The starting design, an 88-residue minibinder, was modelled against a bacterial helix-turn-helix domain-containing protein, its strands lying across one target helix and reaching a neighbouring loop and strands. All structures and binding effects described here were computed, and none was measured in a laboratory.

Target sequence: MNRLLTVDEVATWLQVKPRTIYQWVHEGYIPVIKLGTLVRFDQASVLAWVKKRETPGRTRKQPEFDLS

Starting binder sequence: GEERRSKVVFRLPDGTEVFVPLSARREPGRPPPVQIIILVERPRPGGRIEEEGLLFTSFDDARAHLLSVGVPAAALRPVRDFQAWAEQ

On the target helix, binder E17 and E41 formed salt bridges with R19, while binder F19, P21, I37 and L39 covered R19, Y22, V25 and H26 between them. Target Y22 also hydrogen-bonded to binder E51 and the backbone of binder G53. Further along, binder Q35 and L55 met target K34, and binder L54 and L55 rested against target T37.

## Candidate 1: E17Y

E17Y replaced a glutamate in the binder's second strand that formed a salt bridge with target R19. Binding to the target was predicted to be impaired, and the starting design stayed. The variant could not be placed reliably. Tyrosine cannot pair charges with arginine, but either the lost charge or the added bulk could have been responsible.

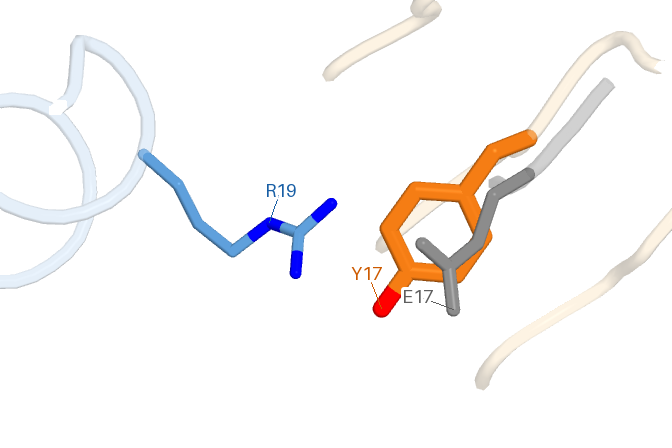
E17Y beside target R19, with the old side chain in gray, the new one in orange and the target in blue. Each close-up shows one of several predicted models, with close polar atoms joined by dashes; the text goes by what most predictions agree on, which may be fewer bonds.

## Candidate 2: E51D

Binder E51, in a loop, touched target P18 and hydrogen-bonded to target Y22, while lying near the like-charged target D8. Predicted affinity following E51D turned out much higher, making this the best design so far. The aspartate still touched P18 and remained near D8, but the bond to Y22 was gone. A shorter side chain may have suited the loop better, although the contacts do not explain the gain.

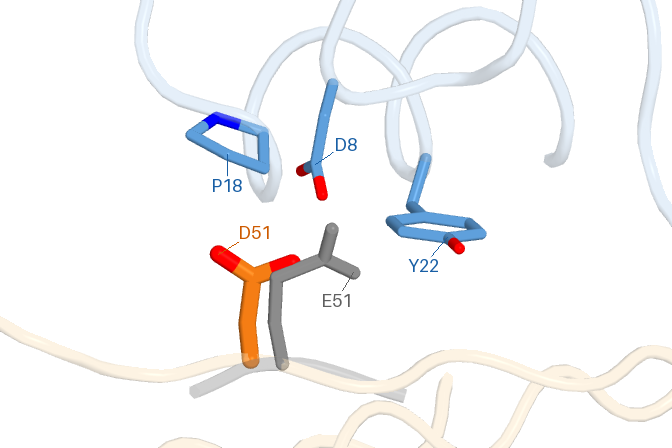
E51D with target D8, P18 and Y22.

## Candidate 3: E41V+D51N+L55Q

Binder E41 paired with target R19, and binder D51 lay against target P18 near D8. Binder L55, in the fifth strand, touched target K34, T37 and V39 and shared a backbone hydrogen bond with T37. Predicted affinity after E41V+D51N+L55Q was sharply reduced, and the mutations were dropped. No dependable model of the complex emerged. Removing a salt bridge and making a hydrophobic contact polar were both plausible costs, but the three changes could not be separated.

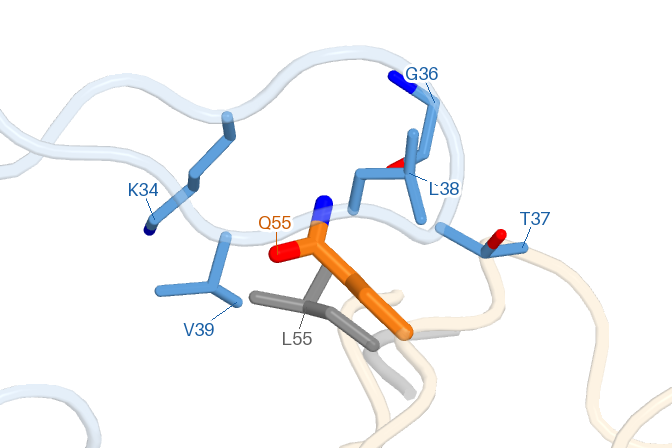
L55Q, with the variant laid onto the earlier design's pose, near target K34, T37 and V39.

## Candidate 4: F19H

Binder F19, in the second strand, lay against target R19 and Q23. Binding under F19H was computed to be severely impaired, so phenylalanine stayed. Histidine still touched R19 and added a hydrogen bond to it, but no longer reached Q23. A nonpolar surface probably suited the long arginine side chain better than a smaller polar ring, even one offering a hydrogen bond.

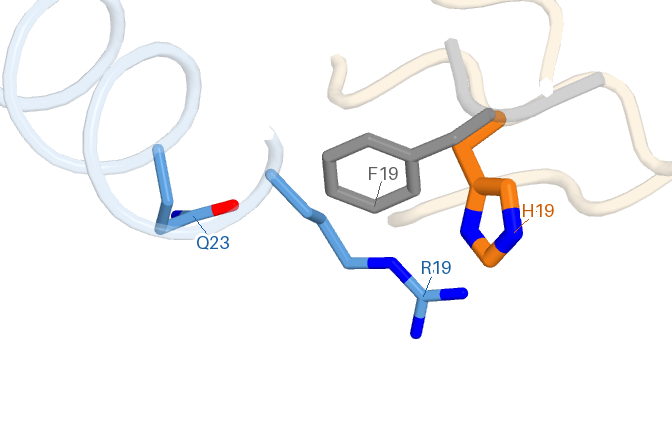
F19H with target R19 and Q23.

## Candidate 5: Q35E

Binder Q35, in the third strand, hydrogen-bonded to target K34. Predicted affinity following Q35E turned out higher, and it joined E51D in the best design so far. The glutamate lay along K34 and formed a salt bridge with it. Since glutamine and glutamate are nearly the same size, the gain most likely came from placing a negative charge opposite the lysine.

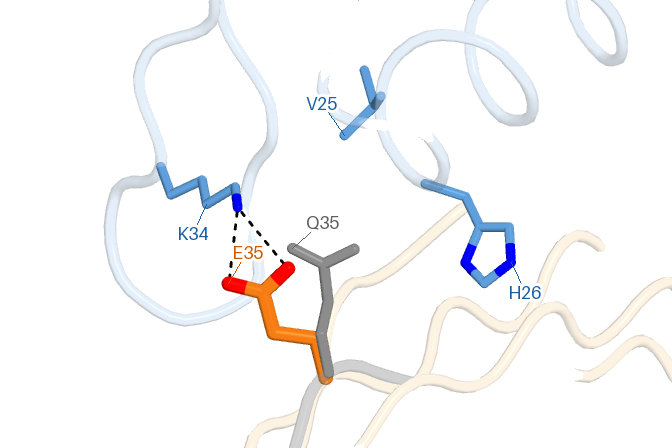
Q35E with target V25, H26 and K34.

## Candidate 6: R5Y+F19L+S23L

Binder R5, in the first strand, touched target H26 and hydrogen-bonded to its backbone. Binder F19 covered target R19 and Q23, and binder S23 only grazed H26. Modelled affinity after R5Y+F19L+S23L was greatly reduced, and none was kept. The binder's placement became uncertain, leaving no contacts to interpret. Two larger or differently shaped hydrophobic residues near H26 might have disturbed the fit, but no single mutation could be blamed.

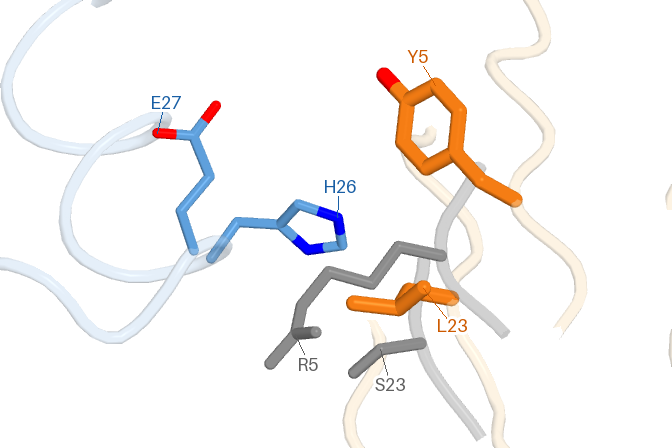
R5Y and S23L beside target H26 and E27.

## Candidate 7: F19H

F19H was tried on the design now carrying Q35E, where binder F19 still touched target R19 and Q23. Predicted binding was impaired, and the mutation was set aside. As before, histidine touched and hydrogen-bonded to R19 while losing Q23. Agreement across two backgrounds strengthened the inference that this polar ring was a poor substitute.

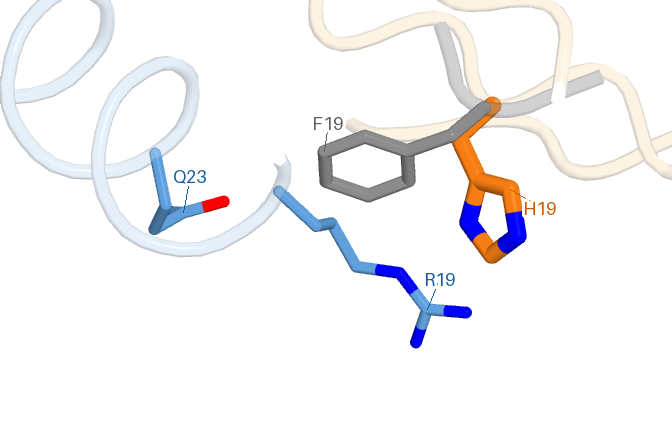
F19H in the Q35E background, with target R19 and Q23.

## Candidate 8: S6I+P21G+L55M

Binder S6 skimmed target H26, binder P21 rested against it, and binder L55 contacted target K34, T37 and V39. Computed affinity following S6I+P21G+L55M turned out much lower, leaving the best design so far unchanged.

I6 made a backbone hydrogen bond to H26, but G21 hardly reached that residue. M55 kept K34, V39 and the backbone bond to T37, yet no longer nestled against T37. At target R19, binder E41 gained close contact and binder F19 lost it. Glycine's lack of a side chain and greater flexibility may have contributed, though it was not tested alone.

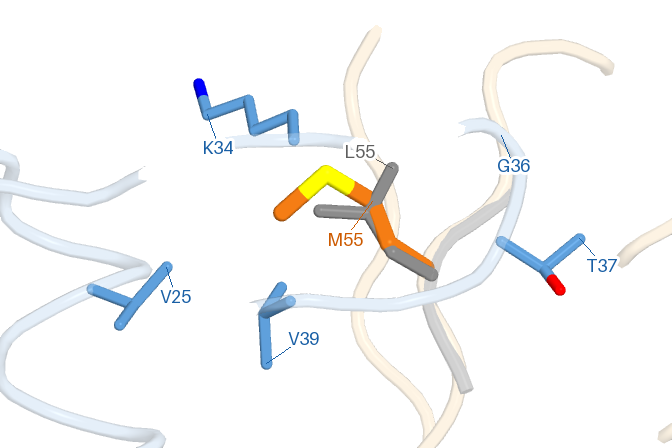
L55M with target K34, T37 and V39.

## Candidate 9: F19L+P21Y+D51E

Binder F19 touched target R19 and Q23, binder P21 touched target H26, and binder D51 touched target P18 near D8. Predicted affinity after F19L+P21Y+D51E was essentially unchanged, and the set was not adopted.

L19 kept only R19, while Y21 spanned Q23 and H26. E51 had the same neighbours as the aspartate. Given the earlier benefit of E51D, the tyrosine's broader contact may have offset a cost of reversing it. Leucine at binder position 19 was tolerable, at least in this company.

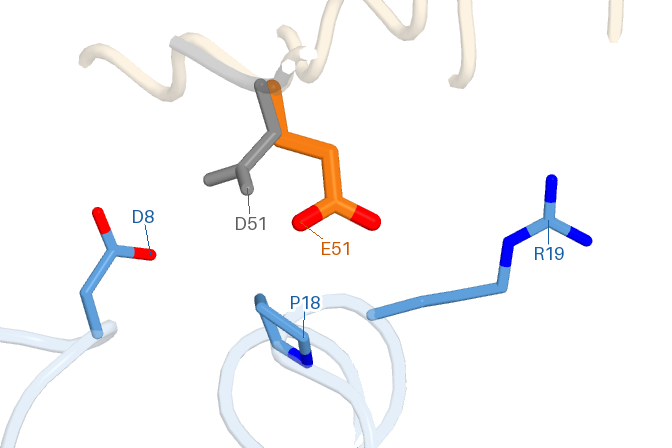
D51E with target D8, P18 and R19.

## Candidate 10: I37E+D51E+L55A

Binder I37, in the third strand, sat against target Y22, V25 and H26. Binder D51 touched target P18, and binder L55 covered target K34, T37 and V39. Binding under I37E+D51E+L55A was predicted to be badly impaired, and all three were discarded. The modelling gave no trustworthy arrangement. A charge facing a largely nonpolar patch and a truncated leucine could each have undermined the hydrophobic centre, and the return to E51 may have added to the loss.

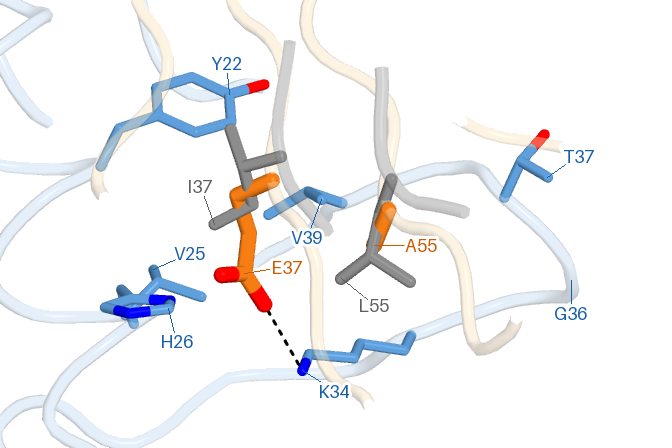
I37E and L55A with target Y22, V25, H26, K34, T37 and V39.

## Candidate 11: R5L+P21W+E50V

Binder R5 and P21 both touched target H26, with R5 also bonding to its backbone. Binder E50, in the fourth strand, had no consistent target partner. Predicted affinity following R5L+P21W+E50V turned out higher, and all three entered the best design so far.

W21 stretched along the target helix over R19, Y22, Q23 and H26, and hydrogen-bonded to Q23. L5 kept contact with H26 without the hydrogen bond, and V50 reached target P18. Binder E52 gained a salt bridge with target R40, while binder D51 no longer sat by target P18 or D8.

Broader nonpolar coverage of the helix was a likely reason, although credit belonged to the set. Binder E17 also lost its bridge to R19, so that pairing was dispensable here.

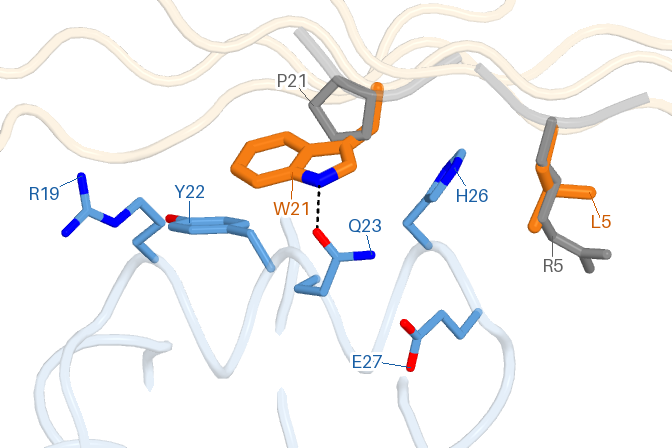
P21W and R5L with target R19, Y22, Q23, H26 and E27.

## Candidate 12: L22M+E35D+L55M

Binder L22 brushed target H26, binder E35 lay along target K34 in a salt bridge, and binder L55 touched target K34, T37 and V39. Expected affinity after L22M+E35D+L55M was reduced, and none was carried forward. Both methionines reproduced the contacts of the leucines. D35 kept the salt bridge but no longer lay along the lysine, hinting that glutamate's length mattered as well as its charge, though the methionines could also have contributed.

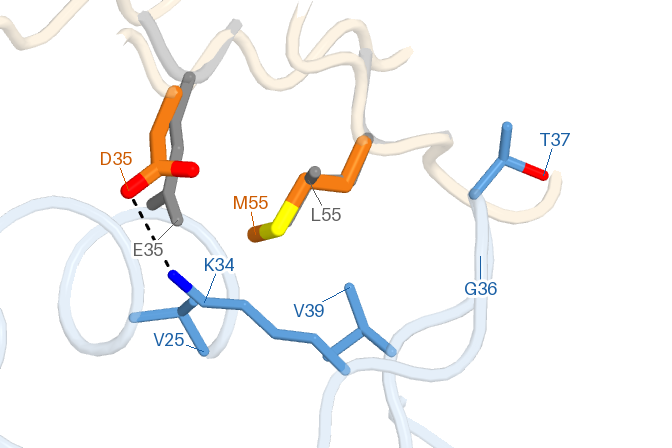
L55M and E35D with target K34, T37 and V39.

## Candidate 13: I37W

Binder I37 now contacted target Y22 and V25. Binding under I37W was modelled as strongly impaired, so isoleucine stayed. Tryptophan added target H26 and V39, and binder E52 reached target L38. However, close contacts were lost between binder E35 and target K34, binder V50 and target P18, and binder L55 and target V39. The large ring probably displaced its neighbours, costing more than it added.

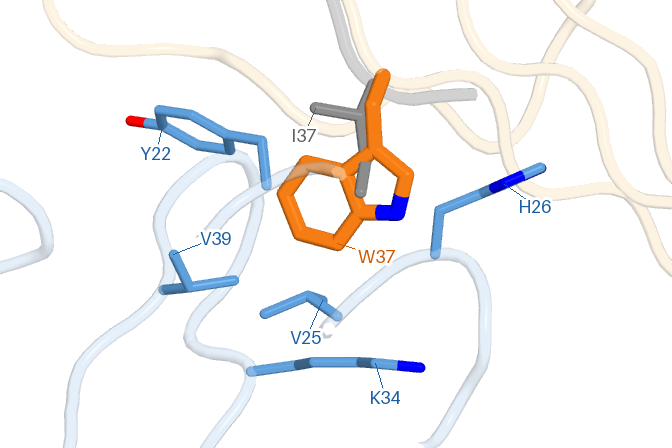
I37W among target Y22, V25, H26, K34 and V39.

## Candidate 14: L5M+E41Q+L55F

Binder L5 touched target H26, binder E41 formed a salt bridge with target R19, and binder L55 covered target K34, T37 and V39. Predicted affinity following L5M+E41Q+L55F turned out lower, and the set was dropped.

M5 additionally reached target E27, and binder F56 met T37. Q41 made only glancing contact with R19, and F55 lost V39 while keeping its backbone bond. Binder E35 and V50 also fitted less closely against target K34 and P18, respectively. The missing charge pair and the poorer fit were both possible causes.

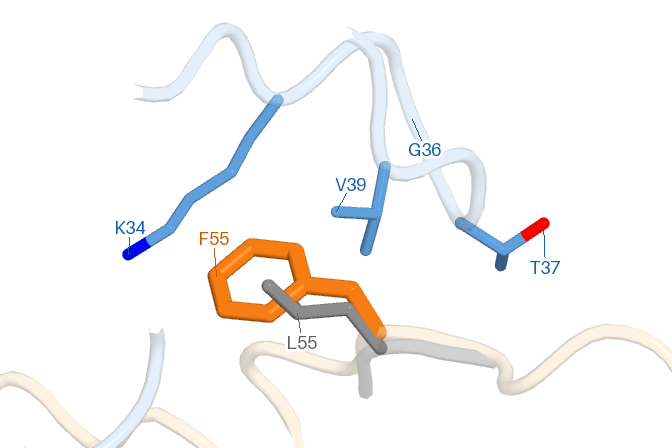
L55F with target K34, G36, T37 and V39.

## Candidate 15: E52P

Binder E52, in a loop, formed a salt bridge with target R40. Computed affinity after E52P was reduced, and the glutamate was retained. Proline only grazed target Y22, and binder V50 lost contact with target P18. Removing the charge pair probably hurt, and proline's constrained backbone may also have reshaped the loop.

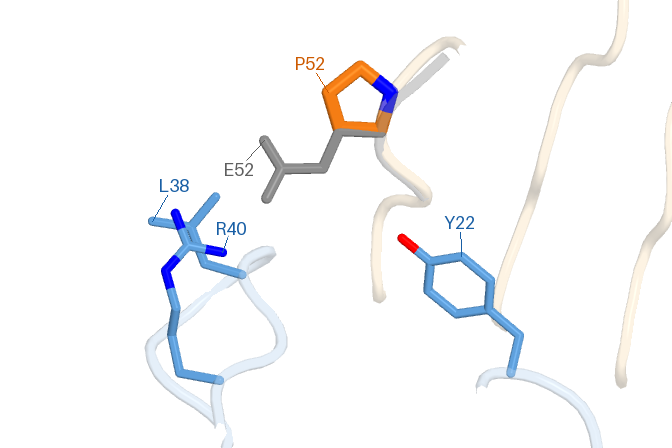
E52P with target Y22, L38 and R40.

## Candidate 16: L5W+F19W+L39E

Binder L5 touched target H26, binder F19 touched target R19, and binder L39, in the third strand, lay across R19 and Y22. Binding under L5W+F19W+L39E was predicted to be heavily impaired, and the mutations were not kept.

The tryptophans gained no new partners. E39 kept Y22 but lost R19, forming no salt bridge with it. Binder E17 regained its bridge to R19 and binder F56 touched target T37, without making up the loss. Putting a charge in a hydrophobic contact was a plausible cause, though the added bulk could not be excluded.

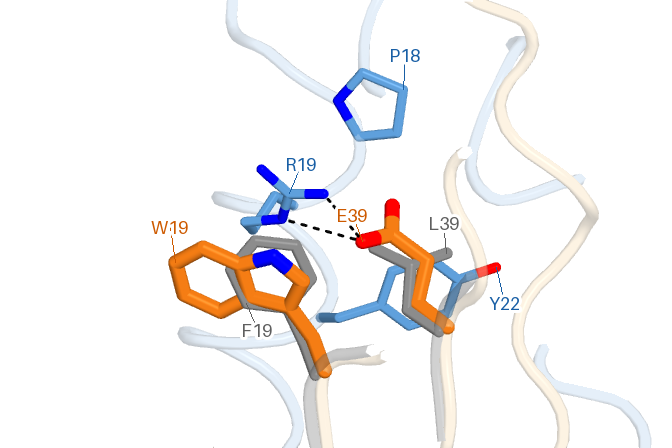
L39E and F19W with target P18, R19 and Y22.

## The resulting design

The best design overall was candidate 11, which carried R5L+P21W+Q35E+E50V+E51D. It was predicted to bind far better than the starting design, with a confidently modelled interface.

Final binder sequence: GEERLSKVVFRLPDGTEVFVWLSARREPGRPPPVEIIILVERPRPGGRIVDEGLLFTSFDDARAHLLSVGVPAAALRPVRDFQAWAEQ

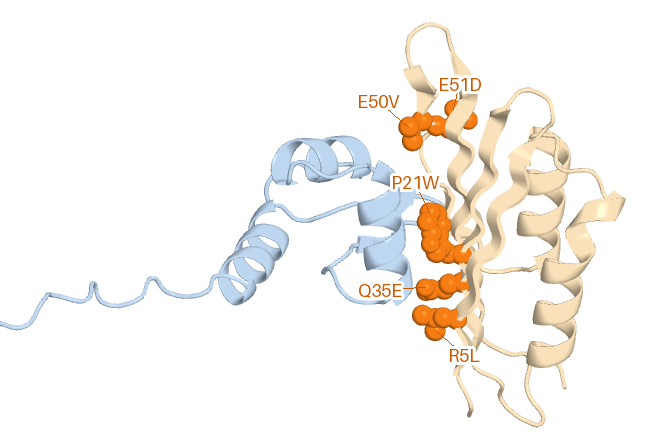
The whole final complex, with the target in pale blue, the binder in pale orange and side chains that differ from the start as orange spheres.

The predictions favored nonpolar cover along the target helix from P18 to H26. Binder F19, I37 and L39 supplied it from the start, and L5, W21 and V50 improved it as a group. Size depended on the position: the best design held tryptophan at binder position 21, whereas position 37 preferred compact isoleucine. Binder L55 covered target K34, T37 and V39, and every replacement fared worse, though always alongside other mutations. Backbone hydrogen bonds from binder G53 to target Y22 and from binder L55 to target T37 persisted in the final complex.

Around this centre, the predictions favored glutamates facing the target's basic residues: binder E35 at K34, E52 at R40 and, on less direct evidence, E41 at R19. Aspartate was favored at binder position 51 for reasons that remained unclear. Among single mutations, the ones to avoid were E17Y, F19H, I37W and E52P. Combined mutations also cautioned against glycine at binder position 21 and charges at positions 37 and 39. Added contacts did not reliably improve predicted binding, especially when neighbouring ones were lost.